Our target was a bacterial protein containing an AraC/XylS-type helix-turn-helix domain, with this sequence: MFRTEDIIDEIIQWIDLNIHKPLKIEDVATRAGYSKWHLQRVFMQVKDVSLGKYIRDKKLRLAARDLVETNESIIEIAFKYGFDSQQTFTRVFSNNYRLSPLKYRKIKRIKKSKTP

We started from this 77-residue minibinder: MPMSWEELIAFYRRVIRMLEEEGADPEELRRKREAFERILAMGGEDPEAVRALDELIKQLFNMLERVLLGQEDEESQ

In silico complex, binder last:
Amino acid sequence: MFRTEDIIDEIIQWIDLNIHKPLKIEDVATRAGYSKWHLQRVFMQVKDVSLGKYIRDKKLRLAARDLVETNESIIEIAFKYGFDSQQTFTRVFSNNYRLSPLKYRKIKRIKKSKTP
Amino acid sequence: MPMSWEELIAFYRRVIRMLEEEGADPEELRRKREAFERILAMGGEDPEAVRALDELIKQLFNMLERVLLGQEDEESQ
């Protein structure tokens, strides 16, 4: 009943509900009643991906949506999701999406306006 | 959290690989690998080696968090 996989699934649901906040691994650990490093270890064992990567990828997906759907500046989006600087956000985003945030915004808005 | 010595080694290797894939600082990685080799030389029957490996893994997770979540060790550059 209280399987480790079920606990991790509940943690994922909580992360999803709170991803629009400056979310640190400490916050997740506190919610789960785990130490920070125990949480990270167990998460990796169950999901085969680090908790940090899960959070980063989720934030990048939401940042990508904000780039298309809002007029927030690149720096506003970067700080909204807890990156230390626009430069860091741009590097991380570009590495993942193969486009700068600005280019991603321009290209995806053009495609959105041409949807069949 | 009672991982065996062999399980701790496997976990270390997995996290170090993730750090490489995410582009962690090569000099920091080198220092962590050197620490690992010293711990291996102590041997898994030494309680200090087990504690040191556990601490090293914590350091690797902290490093991974910095790389993945956009934090840097310091703004000293």

The site was mostly helical. On the target, Trp37, Gln40, Arg41 and Met44 formed one patch, while Ile25, Gly52, Lys53, Ile55 and Arg56 formed another. The binder lay against them with its first and third helices. Every structure and binding effect I will describe was computed, and none was measured.

The first variant changed glutamate 75 to glycine, and modelling it suggested unchanged binding. This position sat in the binder's tail, where neither residue made lasting contact with the target, so there was presumably little to lose. We kept the starting design.

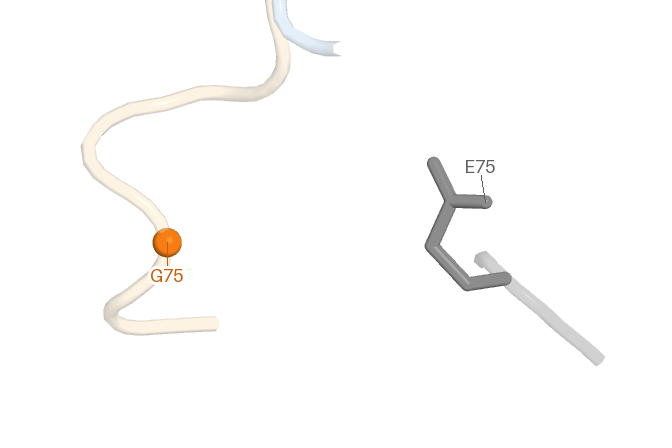
Glutamate 75 (gray) to glycine (orange), with the old binder laid onto the new pose and no target residue, otherwise blue, near enough to draw. Throughout, dashed lines are the polar contacts of just the one model drawn; a bond that most other predictions lack is treated as absent in the text.

Following three changes, phenylalanine 11 to methionine, glutamate 22 to glutamine and lysine 58 to arginine, the binder was predicted to bind more weakly. In its first helix, Glu22 had formed a salt bridge with target Arg56, which the neutral glutamine only grazed. Met11 still lay against target Arg41 and Met44, adding Gln45, and Arg58 stayed on target Trp37, but binder Val15 left Met44. The lost charge pair was a plausible cause, though never tested alone. We set the variant aside.

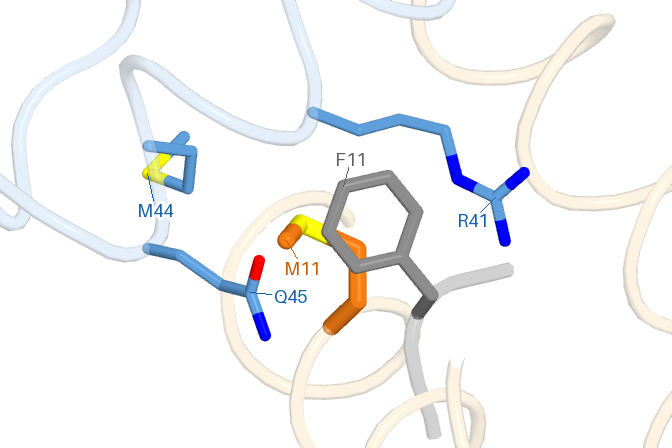
Phenylalanine 11 to methionine, beside target Arg41, Met44 and Gln45.

Carrying leucine 69 to phenylalanine, the binder was expected to attach more firmly. At the end of the third helix, the leucine had rested against target Ile25, Ile55 and Arg56. The ring exchanged Ile25 for Gly52, and backbone hydrogen bonds appeared between binder Leu68 and target Arg56, and between binder Gly70 and target Arg91. Glycine has no side chain, so a broad ring may have covered that spot better. This became the best design so far.

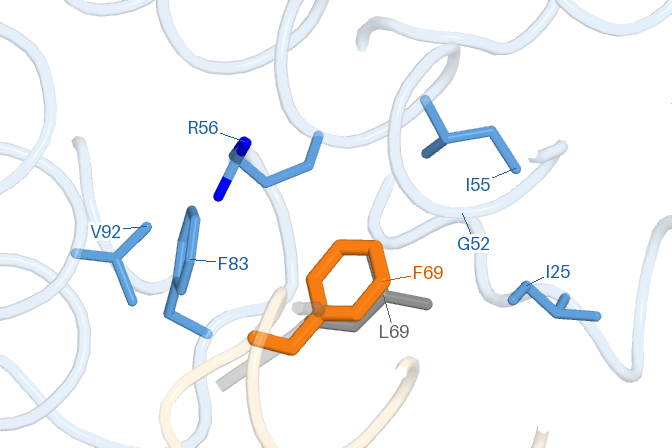
Leucine 69 to phenylalanine, among target Ile25, Gly52, Ile55 and Arg56.

Next came phenylalanine 11 to arginine, glutamate 65 to aspartate and glutamate 72 to proline. What they did to predicted binding, relative to the best design so far, was reduce it. In the third helix, the shorter Asp65 gave up a salt bridge to target Lys36 and hydrogen-bonded to Gln40. In the tail, Pro72 gave up the bridge to target Arg91. Arg11 bonded to the backbone of target Arg41, but brought positive charge near a positive residue. Any of these could have contributed, and we kept none.

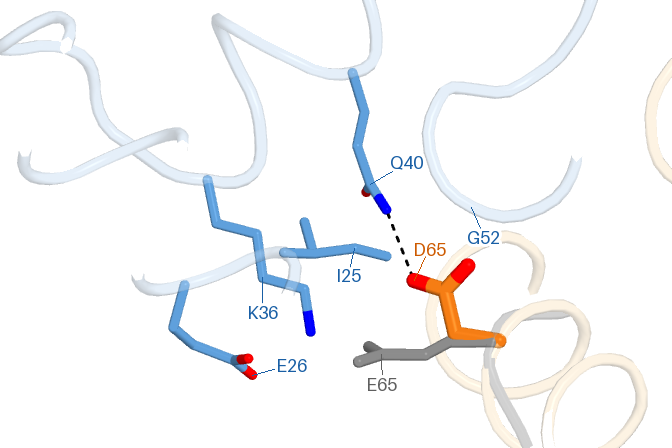
Glutamate 65 to aspartate, near target Ile25, Glu26, Lys36 and Gln40.

The variant with methionine 3 to proline, valine 15 to leucine and glutamate 48 to aspartate gained predicted affinity. Pro3, in the opening loop, only brushed target Arg41, where methionine had packed, and binder position 48 had no lasting contact either way. Leu15, in the first helix, met target Met44 as valine had, but with a longer reach. Elsewhere, binder Asn62 settled against target Trp37, and binder Glu72 lost its bridge to target Arg91. We carried all three changes forward.

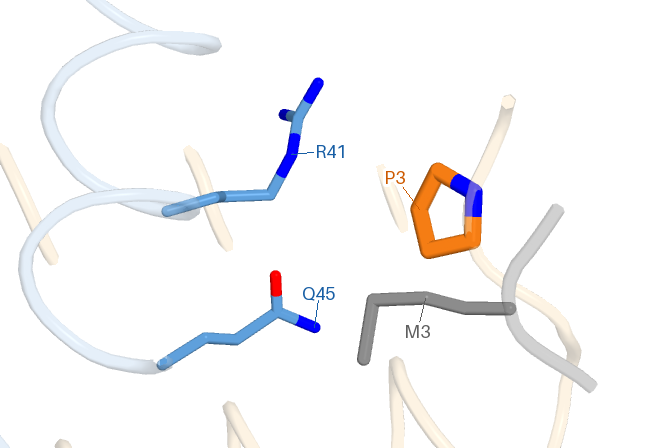
Methionine 3 to proline, with target Arg41 and Gln45.

Modelling phenylalanine 61 to histidine, phenylalanine 69 to tryptophan and glycine 70 to isoleucine suggested far poorer binding. From the third helix, Phe61 had spanned target Trp37, Gln40, Arg41 and Met44. Histidine hydrogen-bonded to Gln40 but let go of Arg41 and Met44. Trp69 shifted from target Gly52 and Ile55 toward Lys59 and Phe83, while Ile70 traded a backbone hydrogen bond for packing around target Arg91. Binder Glu65 also lost its salt bridge. With so much disturbed, no single cause could be assigned, and we dropped the variant.

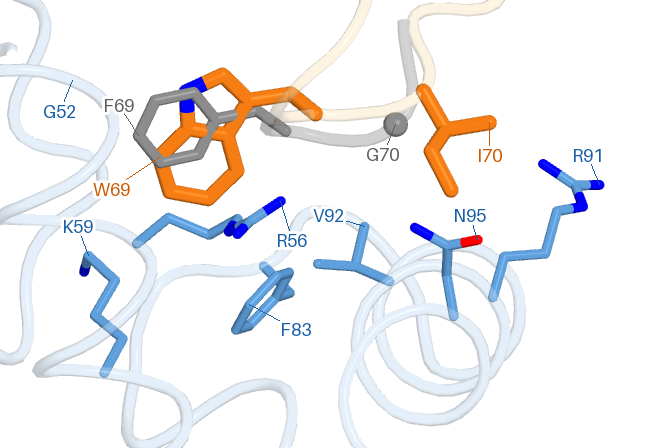
Phenylalanine 69 to tryptophan and glycine 70 to isoleucine, near target Arg56, Lys59, Phe83 and Arg91.

Following leucine 15 to valine, a return to the starting residue, the modelled binder bound more weakly. Both side chains touched target Met44, so the contacts alone did not explain it, though the longer leucine may have fitted more snugly. This isolated one of the three changes we had accepted together, suggesting that Leu15 had contributed to that gain. Leucine stayed.

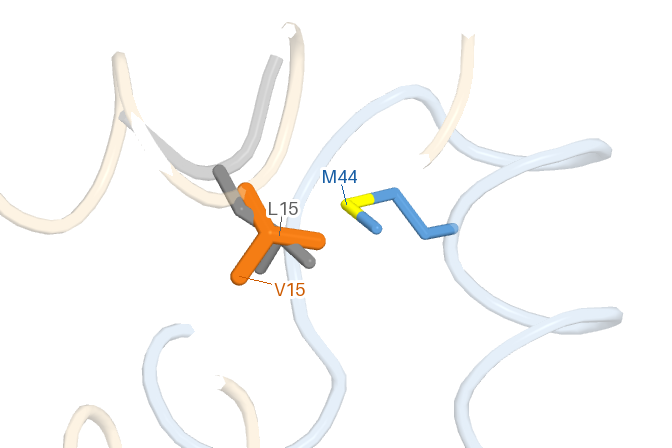
Leucine 15 to valine, next to target Met44.

With glutamate 7 to asparagine, phenylalanine 61 to asparagine and phenylalanine 69 to tyrosine, the binder was expected to attach far less firmly. Position 7 lost only a glancing touch on target Gln45. Asn61 behaved like the histidine, bonding to target Gln40 while abandoning Arg41 and Met44. Tyr69 kept target Arg56 but left Gly52 and Ile55 for Phe83. A new hydrogen bond apparently could not repay the lost packing, and we kept none of this.

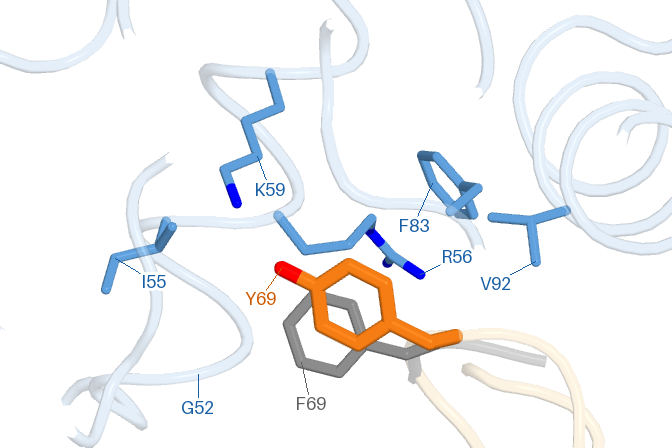
Phenylalanine 69 to tyrosine, among target Gly52, Ile55, Arg56 and Phe83.

Then came phenylalanine 11 to methionine, glutamate 65 to aspartate and leucine 68 to lysine, whose effect on predicted binding was to reduce it sharply. Leu68, in the third helix, had lain against target Gly52, Lys53 and Arg56, where a lysine might be repelled, and shortening Glu65 had earlier gone with a lost bridge to target Lys36. But this binder could not be placed reliably on the target, so those explanations remained guesses. We discarded it.

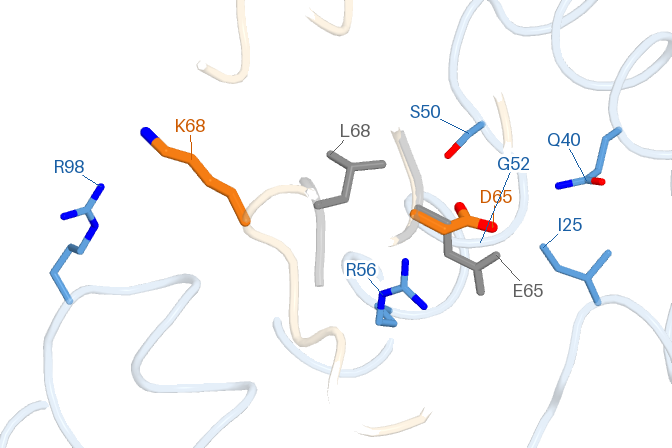
Leucine 68 to lysine and glutamate 65 to aspartate, with the old binder laid onto the new pose, near target Ile25, Gln40, Gly52 and Arg56.

The variant with phenylalanine 61 to asparagine alone lost a great deal of predicted affinity. Where the ring had reached target Trp37, Gln40, Arg41 and Met44, the small polar amide touched only Gln40. This change was therefore sufficient for a large loss, probably because that patch needed a broad nonpolar partner. We retained Phe61.

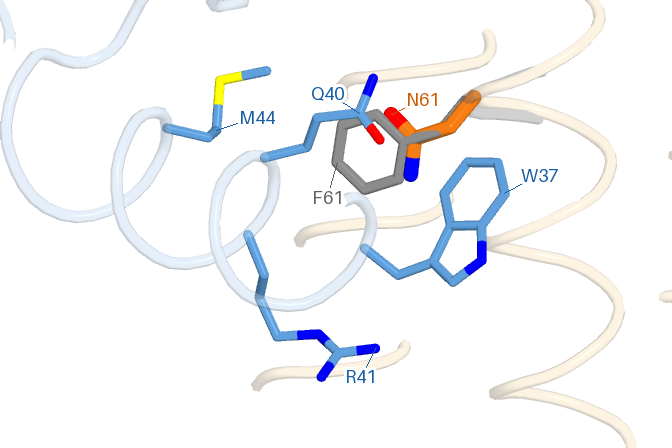
Phenylalanine 61 to asparagine, facing target Trp37, Gln40, Arg41 and Met44.

Evaluating proline 3 to glutamate suggested about the same computed binding. Proline had scarcely reached target Arg41, whereas glutamate formed a salt bridge with it, and binder Asp54 gained a backbone hydrogen bond there too. A charge pair on a flexible loop often earns little, since water competes for both partners. Pro3 stayed.

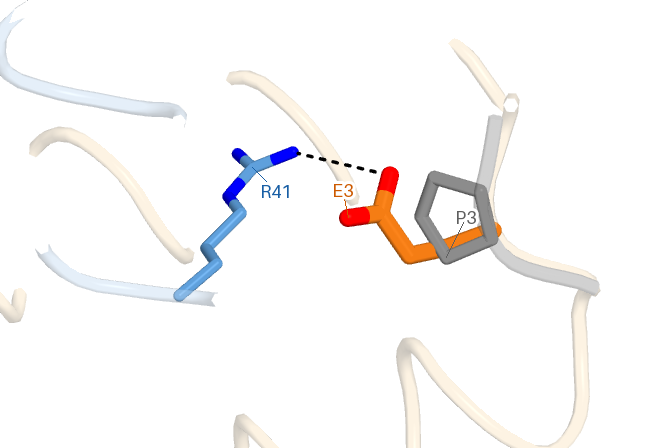
Proline 3 to glutamate, beside target Arg41.

After arginine 14 to tryptophan, phenylalanine 61 to aspartate and glutamate 65 to tyrosine, the binder was predicted to bind far more weakly. Arg14, in the first helix, had held target Met44 and paired with target Asp48, and Glu65 had paired with target Lys36. Those charges went at the same time as the central ring. No trustworthy arrangement of the complex emerged, so the new contacts were unknown, and we rejected the variant.

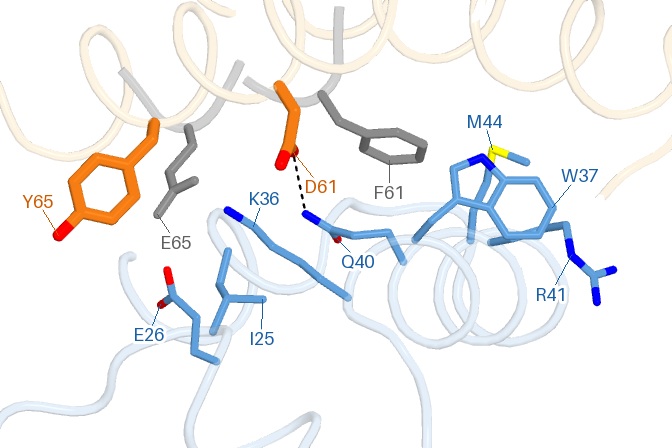
Phenylalanine 61 to aspartate and glutamate 65 to tyrosine, with target Ile25, Lys36, Trp37, Gln40, Arg41 and Met44.

Carrying phenylalanine 61 to tyrosine, the modelled binder attached much less firmly. Tyrosine added only a hydroxyl, yet it lost target Arg41 and Met44 while keeping Trp37 and Gln40, and binder Leu15 came off Met44 as well. I inferred that an aromatic ring was not enough, and that the patch had little room for a polar group here. Phenylalanine remained.

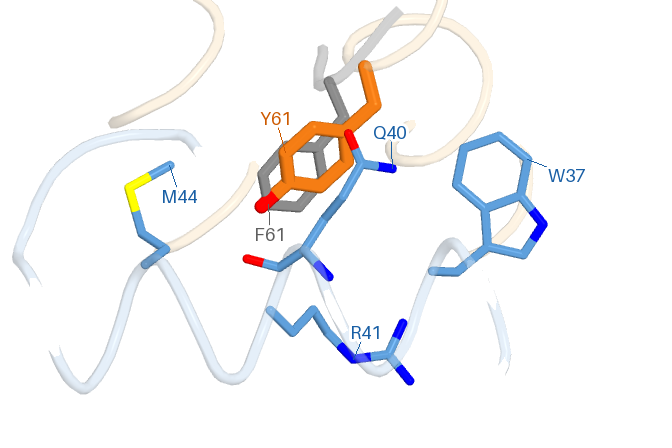
Phenylalanine 61 to tyrosine, against target Trp37, Gln40, Arg41 and Met44.

Another variant combined methionine 1 to serine, phenylalanine 11 to leucine and methionine 18 to glutamate. What it did to predicted binding was improve it. In the first helix, Met18 had rested on target Ser50 and Lys53. Glutamate preserved that packing and added hydrogen bonds to the side chain and backbone of Ser50. Leu11 held target Arg41 and Met44 without Gln45, binder Arg14 gained packing on target Asp48, and position 1 remained free. The new hydrogen bonds offered a likely explanation, though Glu18 was never isolated. All three changes entered the best design so far.

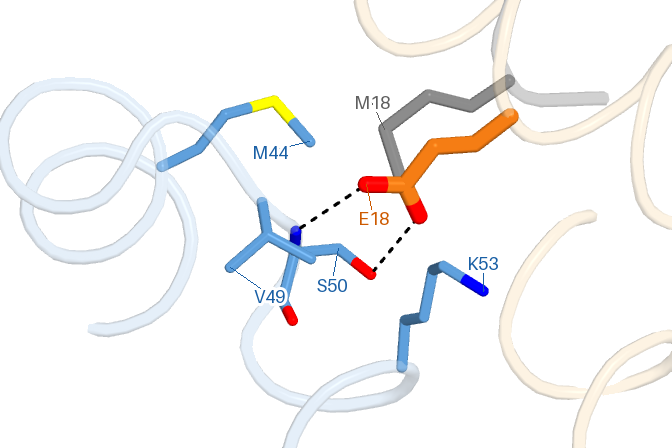
Methionine 18 to glutamate, near target Met44, Val49, Ser50 and Lys53.

The lysine 58 to glutamine variant roughly kept the predicted affinity of that design. Both residues leaned from the third helix onto target Trp37, suggesting that this contact depended more on the carbon chain than on charge. Binder Arg14 lost its packing on target Asp48 without evident cost. We stayed with lysine.

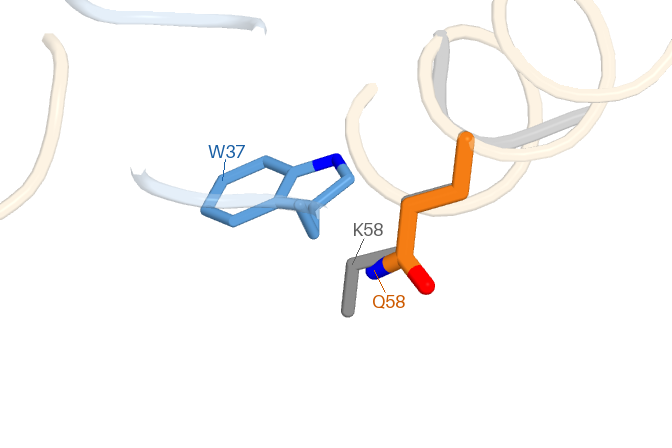
Lysine 58 to glutamine, alongside target Trp37.

Modelling leucine 11 to asparagine, isoleucine 57 to alanine and phenylalanine 69 to tryptophan suggested little difference in binding. Asn11 only skimmed target Arg41 and Met44, position 57 had no stable contact either way, and Trp69 held target Arg56 while exchanging Gly52 for Phe83. Binder Glu7 gained a hydrogen bond to target Gln45 as binder Glu65 lost its bridge to target Lys36. Tryptophan was thus tolerable here, which pointed toward the other changes in the earlier histidine variant. We did not adopt these changes.

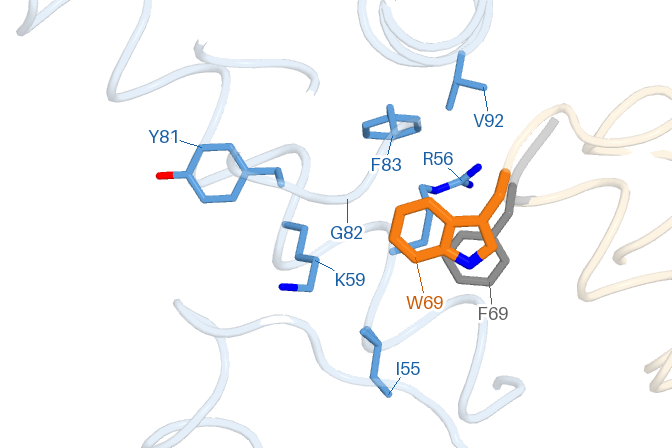
Phenylalanine 69 to tryptophan, among target Ile55, Arg56, Lys59 and Phe83.

Following arginine 14 to lysine, the binder was computed to bind about as strongly as before. Lysine kept the packing on target Met44 and the salt bridge with target Asp48, but lost the packing and backbone hydrogen bond at that aspartate. A long, positive side chain seemed sufficient. Arginine stayed in place.

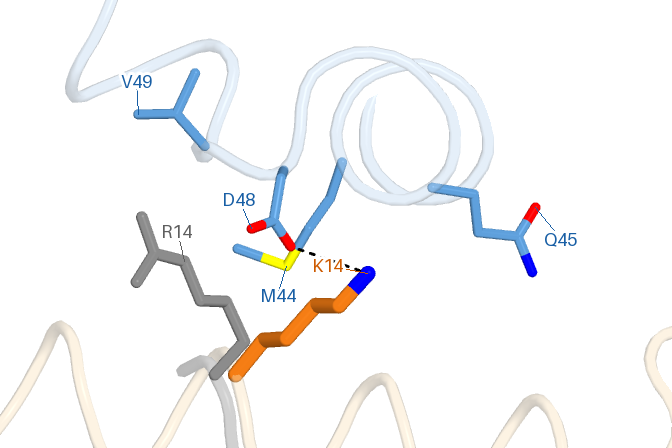
Arginine 14 to lysine, near target Met44, Gln45, Asp48 and Val49.

Carrying arginine 14 to lysine together with alanine 35 to lysine and isoleucine 57 to threonine, the binder was expected to attach with similar firmness. Lys14 again met target Met44 and Asp48, while positions 35 and 57, in the second and third helices, made no lasting contact before or after. Binder Phe61 slipped off target Met44, so that contact alone probably did not account for the ring's importance. These changes were left out.

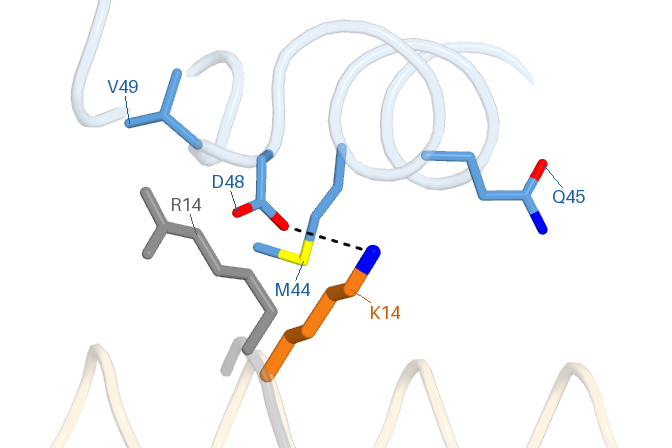
Arginine 14 to lysine in the combined variant, with target Met44, Gln45, Asp48 and Val49.

The overall best design therefore carried Ser1, Pro3, Leu11, Leu15, Glu18, Asp48 and Phe69. It had a confidently modelled interface and was predicted to bind far better than the start. Its sequence was: SPPSWEELIALYRRLIRELEEEGADPEELRRKREAFERILAMGGEDPDAVRALDELIKQLFNMLERVLFGQEDEESQ

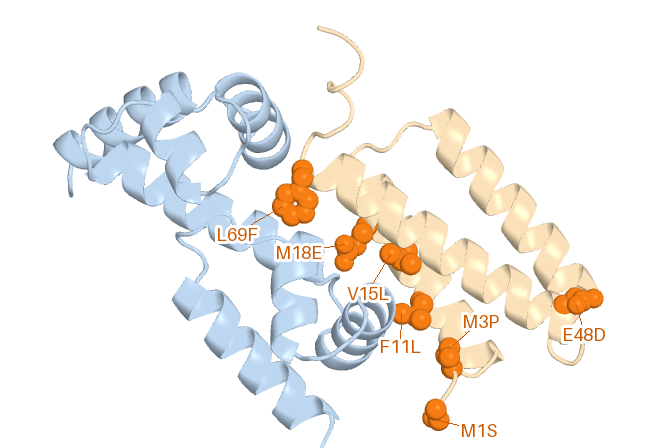
The whole final complex, with the target pale blue, the binder pale orange and the side chains that differ from the start as orange spheres.

So what did this target want? Above all, the predictions favored phenylalanine at binder position 61, across target Trp37, Gln40, Arg41 and Met44. They preferred leucine to valine at 15, against target Met44, and phenylalanine to leucine at 69, against target Gly52 and Arg56, with binder Leu68 alongside.

Around that core, they favored designs with arginine or lysine at 14 for target Asp48, and glutamates at 18 for target Ser50, at 22 for target Lys53 and Arg56, and at 65 for target Lys36. The case for those glutamates, and for leucines at 11 and 68, rested on combined changes. The predictions argued most clearly against polar replacements at 61, even tyrosine, and more tentatively against shortening Glu65 or putting a positive charge at 68. Single changes in the binder's loose ends brought no predicted benefit, even when they added a salt bridge.